# Editing a nanobody against fructose-6-phosphate aldolase

The target is fructose-6-phosphate aldolase from Aerococcaceae: MKLVLDTANLDKIKDYVAYLPVEGVTTNPSILKKAGKIDVVERLNAIQEVIGADKDLHVQVVAKDYQGIVKDAHDILEAVNDRVCVKIPVNKEGLQAIKTLKAEGVRITATGIYSKIQALLAAELGADFLAPYVNRMLNLDTDPYEVISSVSYQLARTNSATEILAASFKNINQVTSALEAGAQYVTVGDDVVDKFVDNANIQKAVTDFSADWTAIHERDSFV

The starting binder is a 125-residue nanobody: QVQLVESGGGSVQAGGSLRLSCAASGNTSSIFDMGWFRQGPGKEREGVASIVLWNNFAYYTDSVKGRFTISQDNAKNTIYLQMNSLKPEDTAMYFCAGQDDEDGVLGDPSAADYWGRGTQVTVSS

Co-folded model of the target and the binder:
């Protein structure tokens, strides 16, 4: 599995990088809005520095039309770095932009995917990542795990370099189910990441062991 | 700040049609879904129809499927609700709503980050 963080919170990212195998960060306009009035370029550069130059940073365009999307992509690459994965929603304008930008060698994350046909079209145009929205599909009465497994099978059968970066999670079971269905990457919000190792039974055992050690040896450390 | 302004409400006979509009202005780039809620007399506010702005996926409550159609005009930051075959039960205050959450859906009122002031729809028998 490859873990990506779906947040722009720099303090959280620094904390996670210290103990989690972080492969990248995804952002979108809503995530950046939650950061308040910030210098977006400065924040993105700081995130890239914290995760390392070899980790993927996924930045979403804000324009809605073809020309605006292409301009946003070029502006992002110039202002941040040329290895950024540009996130583009899979609709008519986005597909046209993906086609143009892939011809220029731009790295693309095709996002806003709710169906097999969106994923397969974006993969055929050469998108580097597909971001199916797991919780959103579940709430729209669509089986996201069947979507992921079907797309994963087609990518493997055609020897596609495109990988699945599953997104939109509300709980740990959705994350593990997406991986089991064939996603190589998951991008996860900090509210779900915080729960990965937070188990009350484990915490109690650790607390009890520390209490037993201190009671016997009259110190909190091994030596 | 995001502002949502509804228009197109009014009174109509049963079996008639109305078209609601909702124009979004301000910092709208963060909005994933827009949609319509309604609140009848003495009832809780309920979802009617919503649309995912980035891929045009529309979703509806069962009682309006086949009668109501949600659509959008991206250039105008506007969504529409075409209401056909109106029934007295459709009488309500209709509210435009928007949400910023990329992994939620706009089905429950608590999911909405932005609300319009509402427009009254009255369907007489």
């Amino acid at each position: 599995m490859k873990l990506v963080l779906d947040t722009a919170n720099l303090d959280k990212i620094k904390d996670y990088v210290a103990y989690l195998p972080v492969e990248g960060v995804t952002t979108n306009p809503s995530i950046l809005k939650k950061a308040g009035k910030i210098d977006v370029v400065e924040r993105l550069n700081a995130i890239q520095e914290v995760i390392g130059a070899d980790k993927d940073l996924h930045v979403q365009v804000v324009a809605k039309d073809y020309q605006g999307i292409v301009k946003d992509a070029h502006d992002i690459l110039e202002a941040v770095n040329d290895r950024v994965c540009v996130k583009i929603p899979v609709n008519k304008e986005g597909l046209q932009a993906i086609k143009t930008l892939k011809a220029e060698g731009v790295r693309i994350t095709a996002t806003g995917i709710y169906s097999k046909i969106q994923a397969l079209l974006a993969a055929e145009l050469g998108a580097d990542f597909l971001a199916p929205y797991v919780n959103r599909m579940l709430n729209l009465d669509t089986d996201p795990y069947e979507v992921i497994s079907s797309v994963s099978y087609q990518l493997a059968r055609t020897n596609s370099a495109t990988e699945i970066l599953a997104a939109s999670f509300k709980n740990i079971n959705q994350v593990t189910s997406a991986l089991e269905a064939g996603a190589q990457y998951v991008t996860v919000g900090d509210d779900v990441v915080d729960k990965f190792v937070d188990n009350a039974n484990i915490q109690k055992a650790v607390t009890d062991f520390s209490a037993d050690w201190t009671a016997i040896h009259e110190r909190d450390s091994f030596v | 700040q995001v502002q949502l302004v509804e228009s197109g409400g009014g009174s109509v006979q049963a079996g008639g049609s109305l078209r609601l509009s909702c124009a979004a202005s301000g910092n709208t780039s963060s909005i994933f879904d827009m949609g319509w809620f309604r609140q009848g007399p003495g009832k809780e506010r309920e979802g009617v129809a919503s649309i995912v702005l980035w891929n045009n996926f529309a979703y509806y409550t069962d009682s309006v499927k086949g009668r109501f159609t949600i659509s959008q005009d991206n250039a105008k930051n506007t969504i529409y609700l075409q209401m056909n075959s109106l029934k007295p039960e459709d009488t309500a205050m209709y509210f435009c709503a928007g949400q910023d959450d990329e992994d939620g859906v706009l089905g429950d009122p608590s999911a909405a980050d932005y609300w319009g002031r509402g427009t009254q729809v009255t369907v007489s028998s």

Numbering runs sequentially along each chain and follows no antibody scheme. Both chains have an S30 and a Y114, so ownership matters. All structures and binding effects here are computed, and none has been tested by experiment.

The site combines basic side chains, the target's K33, R136 and K170, with a less polar surface around its P89, Y114 and L140. The starting binder meets the basic residues with salt bridges from D100, D33, D101 and D103. Its CDR2 gathers around the target's Y114, with W54 reaching P89, while CDR3 hydrogen-bonds through its backbone to the target's N135 and R136. Each round edits the working design, meaning the best so far, and is judged against it.

## Round 1: D33S

D33S, in the binder's CDR1, is predicted to disfavor binding. The aspartate forms a salt bridge with the target's R136, and with serine the complex can no longer be modeled reliably. A short, neutral hydroxyl is probably a poor substitute for that carboxylate. D33 stays.

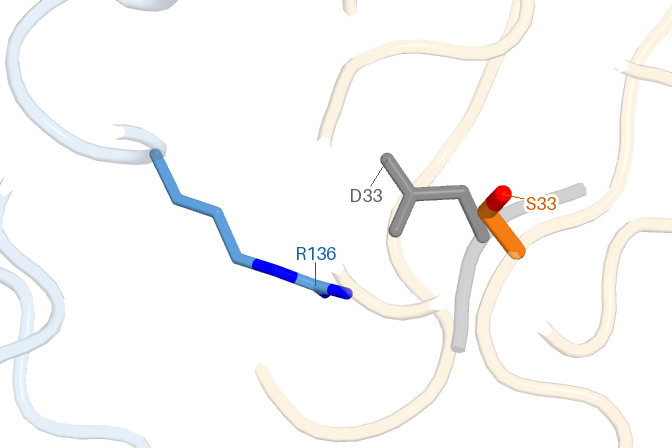
D33S beside the target's R136, with the old side chain in gray, the new one in orange and target residues in blue. Each close-up shows one of several predicted models, with close polar atoms joined by dashes; the text goes by what most predictions agree on, which may be fewer bonds.

## Round 2: F32L, D33N and D101E

The short version for F32L, D33N and D101E: likely worse binding. Beforehand, the binder's F32 rests on the target's N28 and S30, D33 pairs with R136, and D101 pairs with K170. The edits remove a ring, neutralize one acid and lengthen another, and no dependable binding geometry emerges. Losing the charge at 33 would fit round 1, but the effects cannot be separated. All three are dropped.

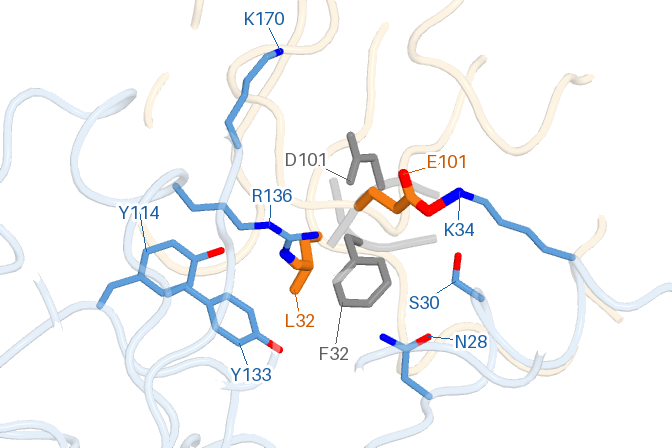
D101E and F32L, with target residues including N28, S30, R136 and K170.

## Round 3: G107K

For G107K in CDR3, the predicted result is a gain over the working design. The glycine has no lasting contact with the target, whereas lysine hydrogen-bonds to the backbone of the target's N139. Its long side chain seems to reach a partner that was out of range. K107 is carried forward.

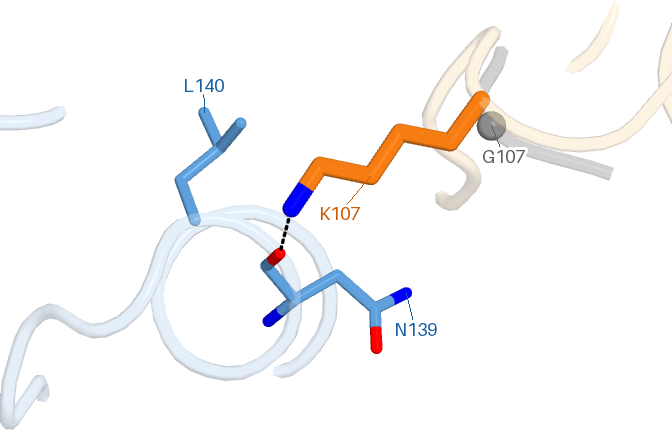
G107K with the target's N139 and L140.

## Round 4: V52I

V52I in CDR2 has a neutral predicted influence on binding. Valine lies against the target's Y114, and isoleucine keeps that contact while also touching R136. The extra methyl group fits but apparently adds little, so the working design keeps valine.

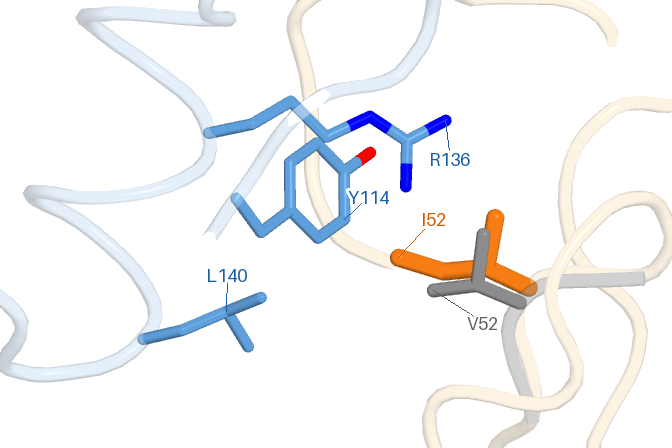
V52I with the target's Y114, R136 and L140.

## Round 5: D100S and G104M

In short, D100S with G104M likely makes binding much worse. The binder's D100 holds the target's K33 by a salt bridge and its S30 by a backbone hydrogen bond, while the backbone of G104 bonds to R136. The variant has no trustworthy placement on the target. The lost charge could be responsible, or methionine may suit this polar spot badly. Neither edit is kept.

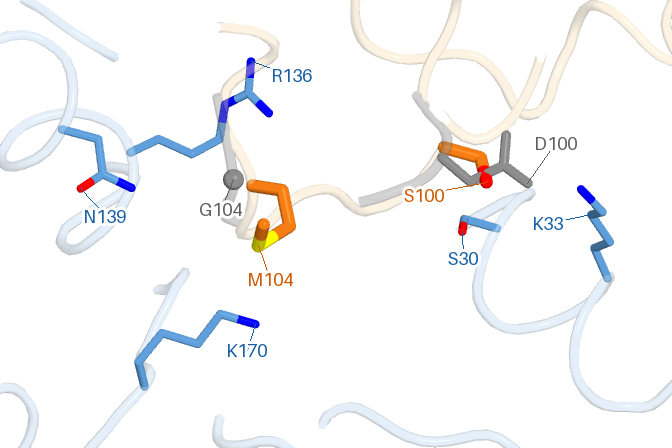
D100S and G104M, with target residues including S30, K33, R136 and K170.

## Round 6: D103V and G104E

With D103V and G104E together, modeled binding improves on the working design. Valine gives up the aspartate's hydrogen bond to the target's S168, keeps the backbone bond to N135, and packs along N135, S168, F169 and K170. Glutamate preserves the backbone bond to R136 and adds packing and a salt bridge with K170, as the binder's D101 loses its own bridge to that lysine. The binder's F32 also settles against the target's Y133 and R136.

In effect the acid moves one place along CDR3, leaving position 103 free for nonpolar contact. That plausibly explains the gain, though it belongs to the pair. Both edits go forward.

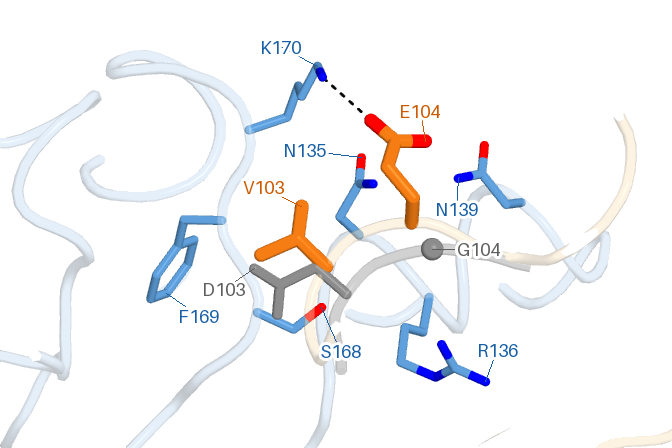
D103V and G104E, with target residues including N135, R136, S168, F169 and K170.

## Round 7: S30Y and E104G

S30Y with E104G is predicted to strongly disfavor binding. At binder position 30, tyrosine keeps the serine's contacts with the target's P29 and S30 and adds K33. Glycine at 104 retains the backbone bond to R136 but loses both the packing and the salt bridge with K170, and the binder's V103 slips off the target's F169. Stripping the glutamate looks the likelier cause, although the tyrosine is not tested alone. Both are discarded.

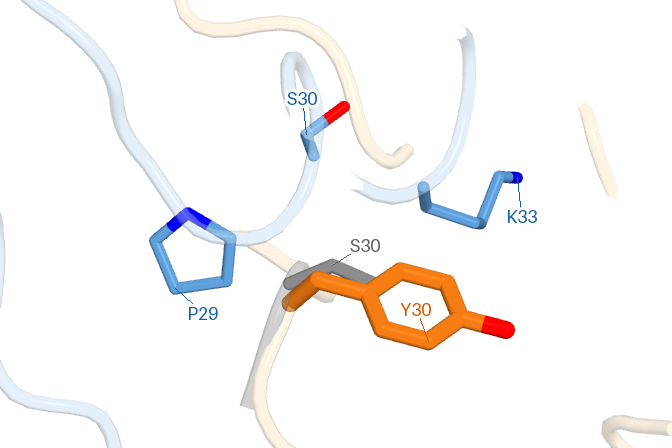
S30Y with the target's P29, S30 and K33.

## Round 8: F32Q and E104N

The short version for F32Q and E104N: likely far worse binding. The binder loses the ring that lies on the target's Y133 and R136, along with the charge that pairs with K170. The modeled complex is too uncertain to show what the two amides do instead. Either loss could matter, and the working design is unchanged.

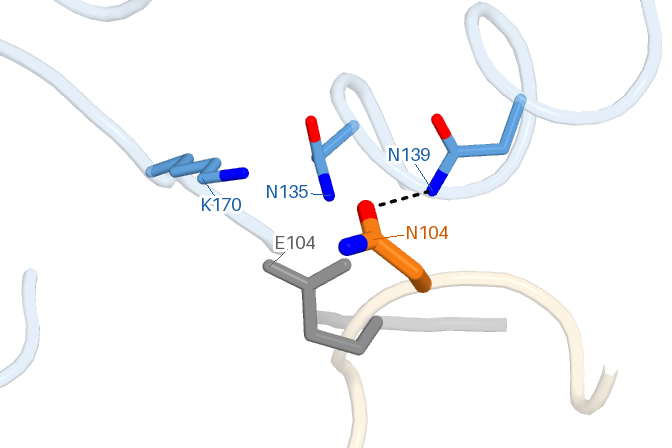
E104N with the target's N135, N139 and K170.

## Round 9: A58P

For A58P in CDR2, the prediction is a large loss relative to the working design. The alanine makes no consistent contact with the target, and the proline variant yields no reliable complex, so contacts do not explain this. Proline restricts the backbone and lacks an amide hydrogen, which may distort the structure supporting CDR2. A58 stays.

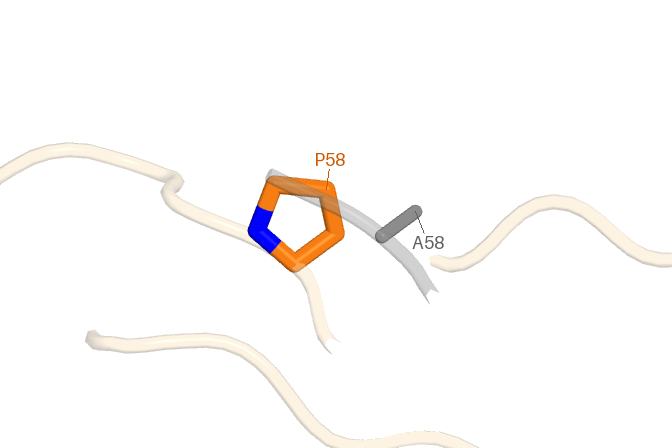
A58P, with no target residue close enough to be drawn.

## Round 10: V52E, N55V and F57L

V52E, N55V and F57L, all in CDR2, together strongly favor binding in the model. Glutamate at 52 packs against the target's Y114 as valine did. Valine at 55 extends the asparagine's contact with Y114 to P89 and G112. Leucine at 57 sits on both Y114 and L140, where phenylalanine by now only grazes L140. The binder's W54 also picks up the target's P29 and V62, while its N77 loses a hydrogen bond to K64.

Compact aliphatic side chains seem to seat the loop better on this largely nonpolar patch, though no single edit can take the credit. All three are carried forward.

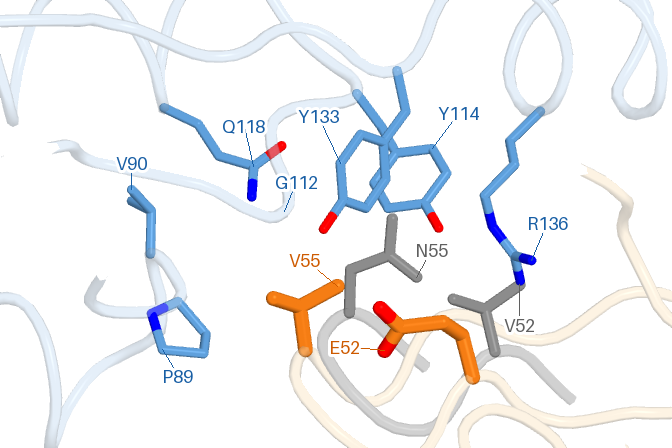
N55V and V52E, with target residues including P89, G112, Y114 and R136.

## Round 11: Q99Y

Put briefly, Q99Y likely makes binding much worse. This CDR3 glutamine only brushes the target's R136, and with tyrosine the binder's position becomes uncertain. So slight a contact hardly accounts for the result; the ring may crowd neighboring loops. Q99 is retained.

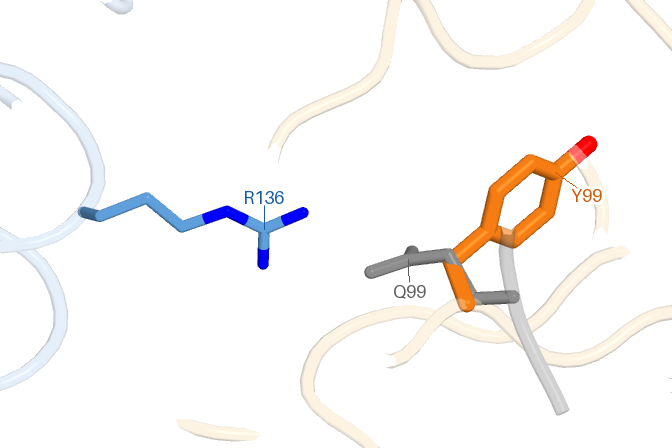
Q99Y beside the target's R136.

## Round 12: D33T

For D33T, computed binding falls far below that of the working design. Threonine still hydrogen-bonds to the target's R136, but the salt bridge is gone. The binder's E52 now pairs with that arginine, while its W54 leaves the target's P29, V55 leaves P89, and V105 loses a backbone bond to N139. Taken with the serine and asparagine variants, this suggests that R136 needs a charge at position 33 and that a nearby acid cannot stand in. D33 stays.

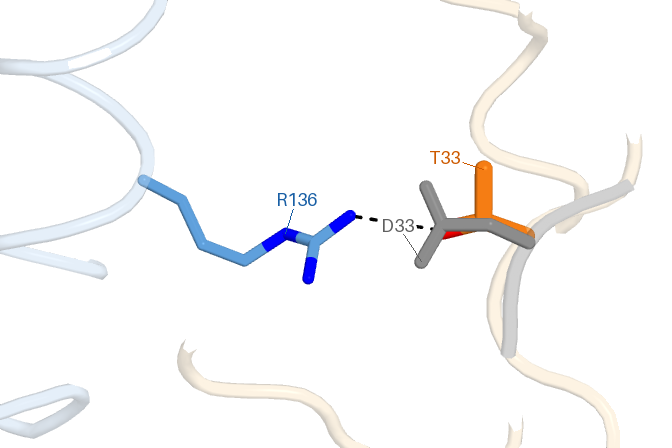
D33T beside the target's R136.

## Round 13: E52L and V103T

E52L with V103T is expected to disfavor binding. Leucine keeps contact with the target's Y114 and adds L140. Threonine gains a hydrogen bond to K170 but loses valine's backbone bond to S168 and its packing on N135. Meanwhile the binder's W54 comes away from the target's P29, V62 and K64. The new contacts apparently fail to offset these losses, and with blame unresolved, both edits are dropped.

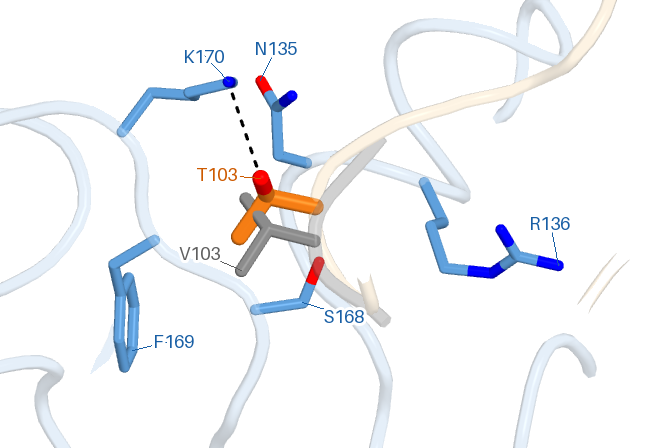
V103T, with target residues including N135, S168, F169 and K170.

## Round 14: S29G and F32N

The short version for S29G and F32N in CDR1: likely worse binding. Binder position 29 is marginal to the interface as either serine or glycine. At 32, asparagine only skims the target's R136, where phenylalanine packs on both R136 and Y133. The binder's D101 also trades its backbone bond to R136 for a salt bridge with K34. Losing the ring is the more obvious suspect, though glycine could loosen the loop. Neither is kept.

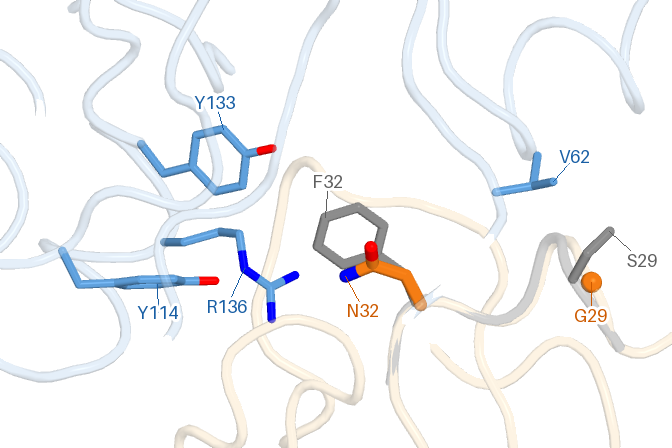
F32N and S29G with the target's V62, Y114, Y133 and R136.

## Round 15: S30H

For S30H, the predicted result is parity with the working design. The binder's serine touches the target's S30 and hydrogen-bonds to K33. Histidine loses that bond and rests on P29 and K33, seemingly an even exchange. Serine remains.

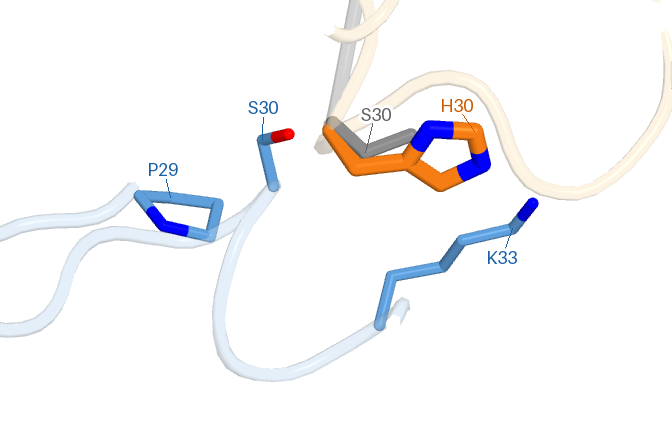
S30H with the target's P29, S30 and K33.

## Round 16: S30G and Y114D

S30G in CDR1 and Y114D in CDR3 together have a neutral influence on modeled binding. Both original side chains hydrogen-bond to the target's K33. Glycine makes only glancing contact, and the aspartate finds no stable partner. These bonds therefore look dispensable, perhaps because the binder's D100 still engages K33. The working design stands.

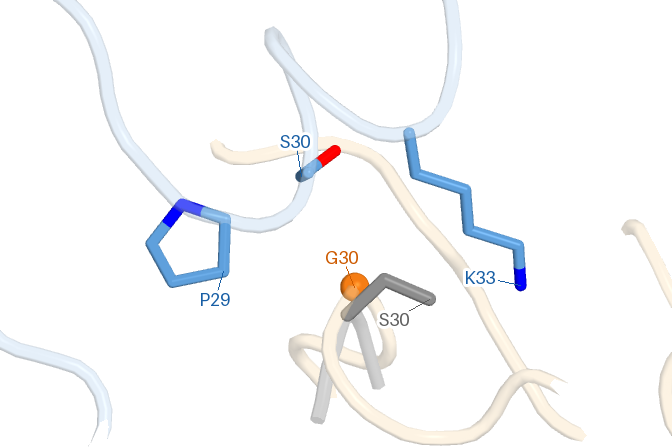
S30G with the target's P29, S30 and K33.

## Round 17: L57V

In brief, L57V likely gives better binding. The smaller valine lets go of the target's L140 but stays on its Y114. The binder's E52 gains a hydrogen bond to that tyrosine and V55 reaches the target's V90, although F32 loses contact with R136. Less bulk at 57 may let the rest of CDR2 settle more closely. V57 is carried forward.

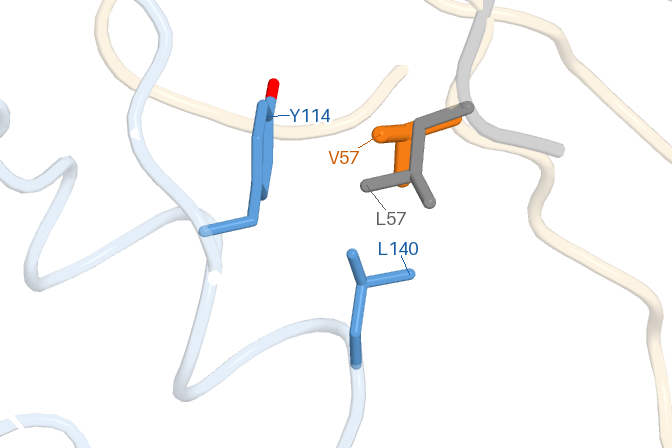
L57V with the target's Y114 and L140.

## The final design

The best design overall comes from round 17: QVQLVESGGGSVQAGGSLRLSCAASGNTSSIFDMGWFRQGPGKEREGVASIELWVNVAYYTDSVKGRFTISQDNAKNTIYLQMNSLKPEDTAMYFCAGQDDEVEVLKDPSAADYWGRGTQVTVSS

It differs from the start by V52E, N55V, F57V, D103V, G104E and G107K. Its predicted binding is far better, and its interface is modeled with confidence.

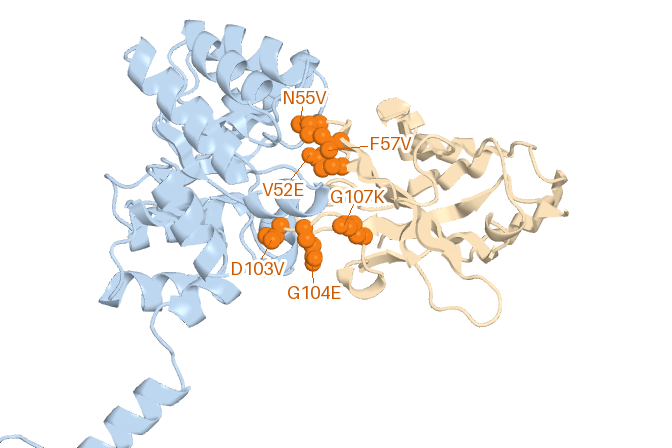
The whole final complex, with the target in pale blue, the binder in pale orange and side chains that differ from the start as orange spheres.

## What this target wants from a binder

The predictions favor acids placed against the target's basic residues: binder D33 for R136, E104 for K170 and D100 for K33. The case is clearest for D33, since the other two were only changed alongside other edits. Around them, the models favor a CDR3 that keeps its backbone bonds to the target's N135 and R136, with valine at 103 against F169 and a lysine at 107 reaching N139.

On the less polar surface, they favor small branched side chains at binder positions 55 and 57 around the target's Y114, with E52 hydrogen-bonding to it. The binder's W54, never edited, spreads from the target's P29 to P89. F32 appears worth keeping against the target's Y133, as every variant lacking it fared worse, though always with other edits present.

Binder positions 30 and 114 look more forgiving, and added contact there or at 52 need not improve predicted binding. The models argue against neutralizing the three key acids, and against proline at 58 or tyrosine at 99, positions that appear to matter despite having little or no contact with the target.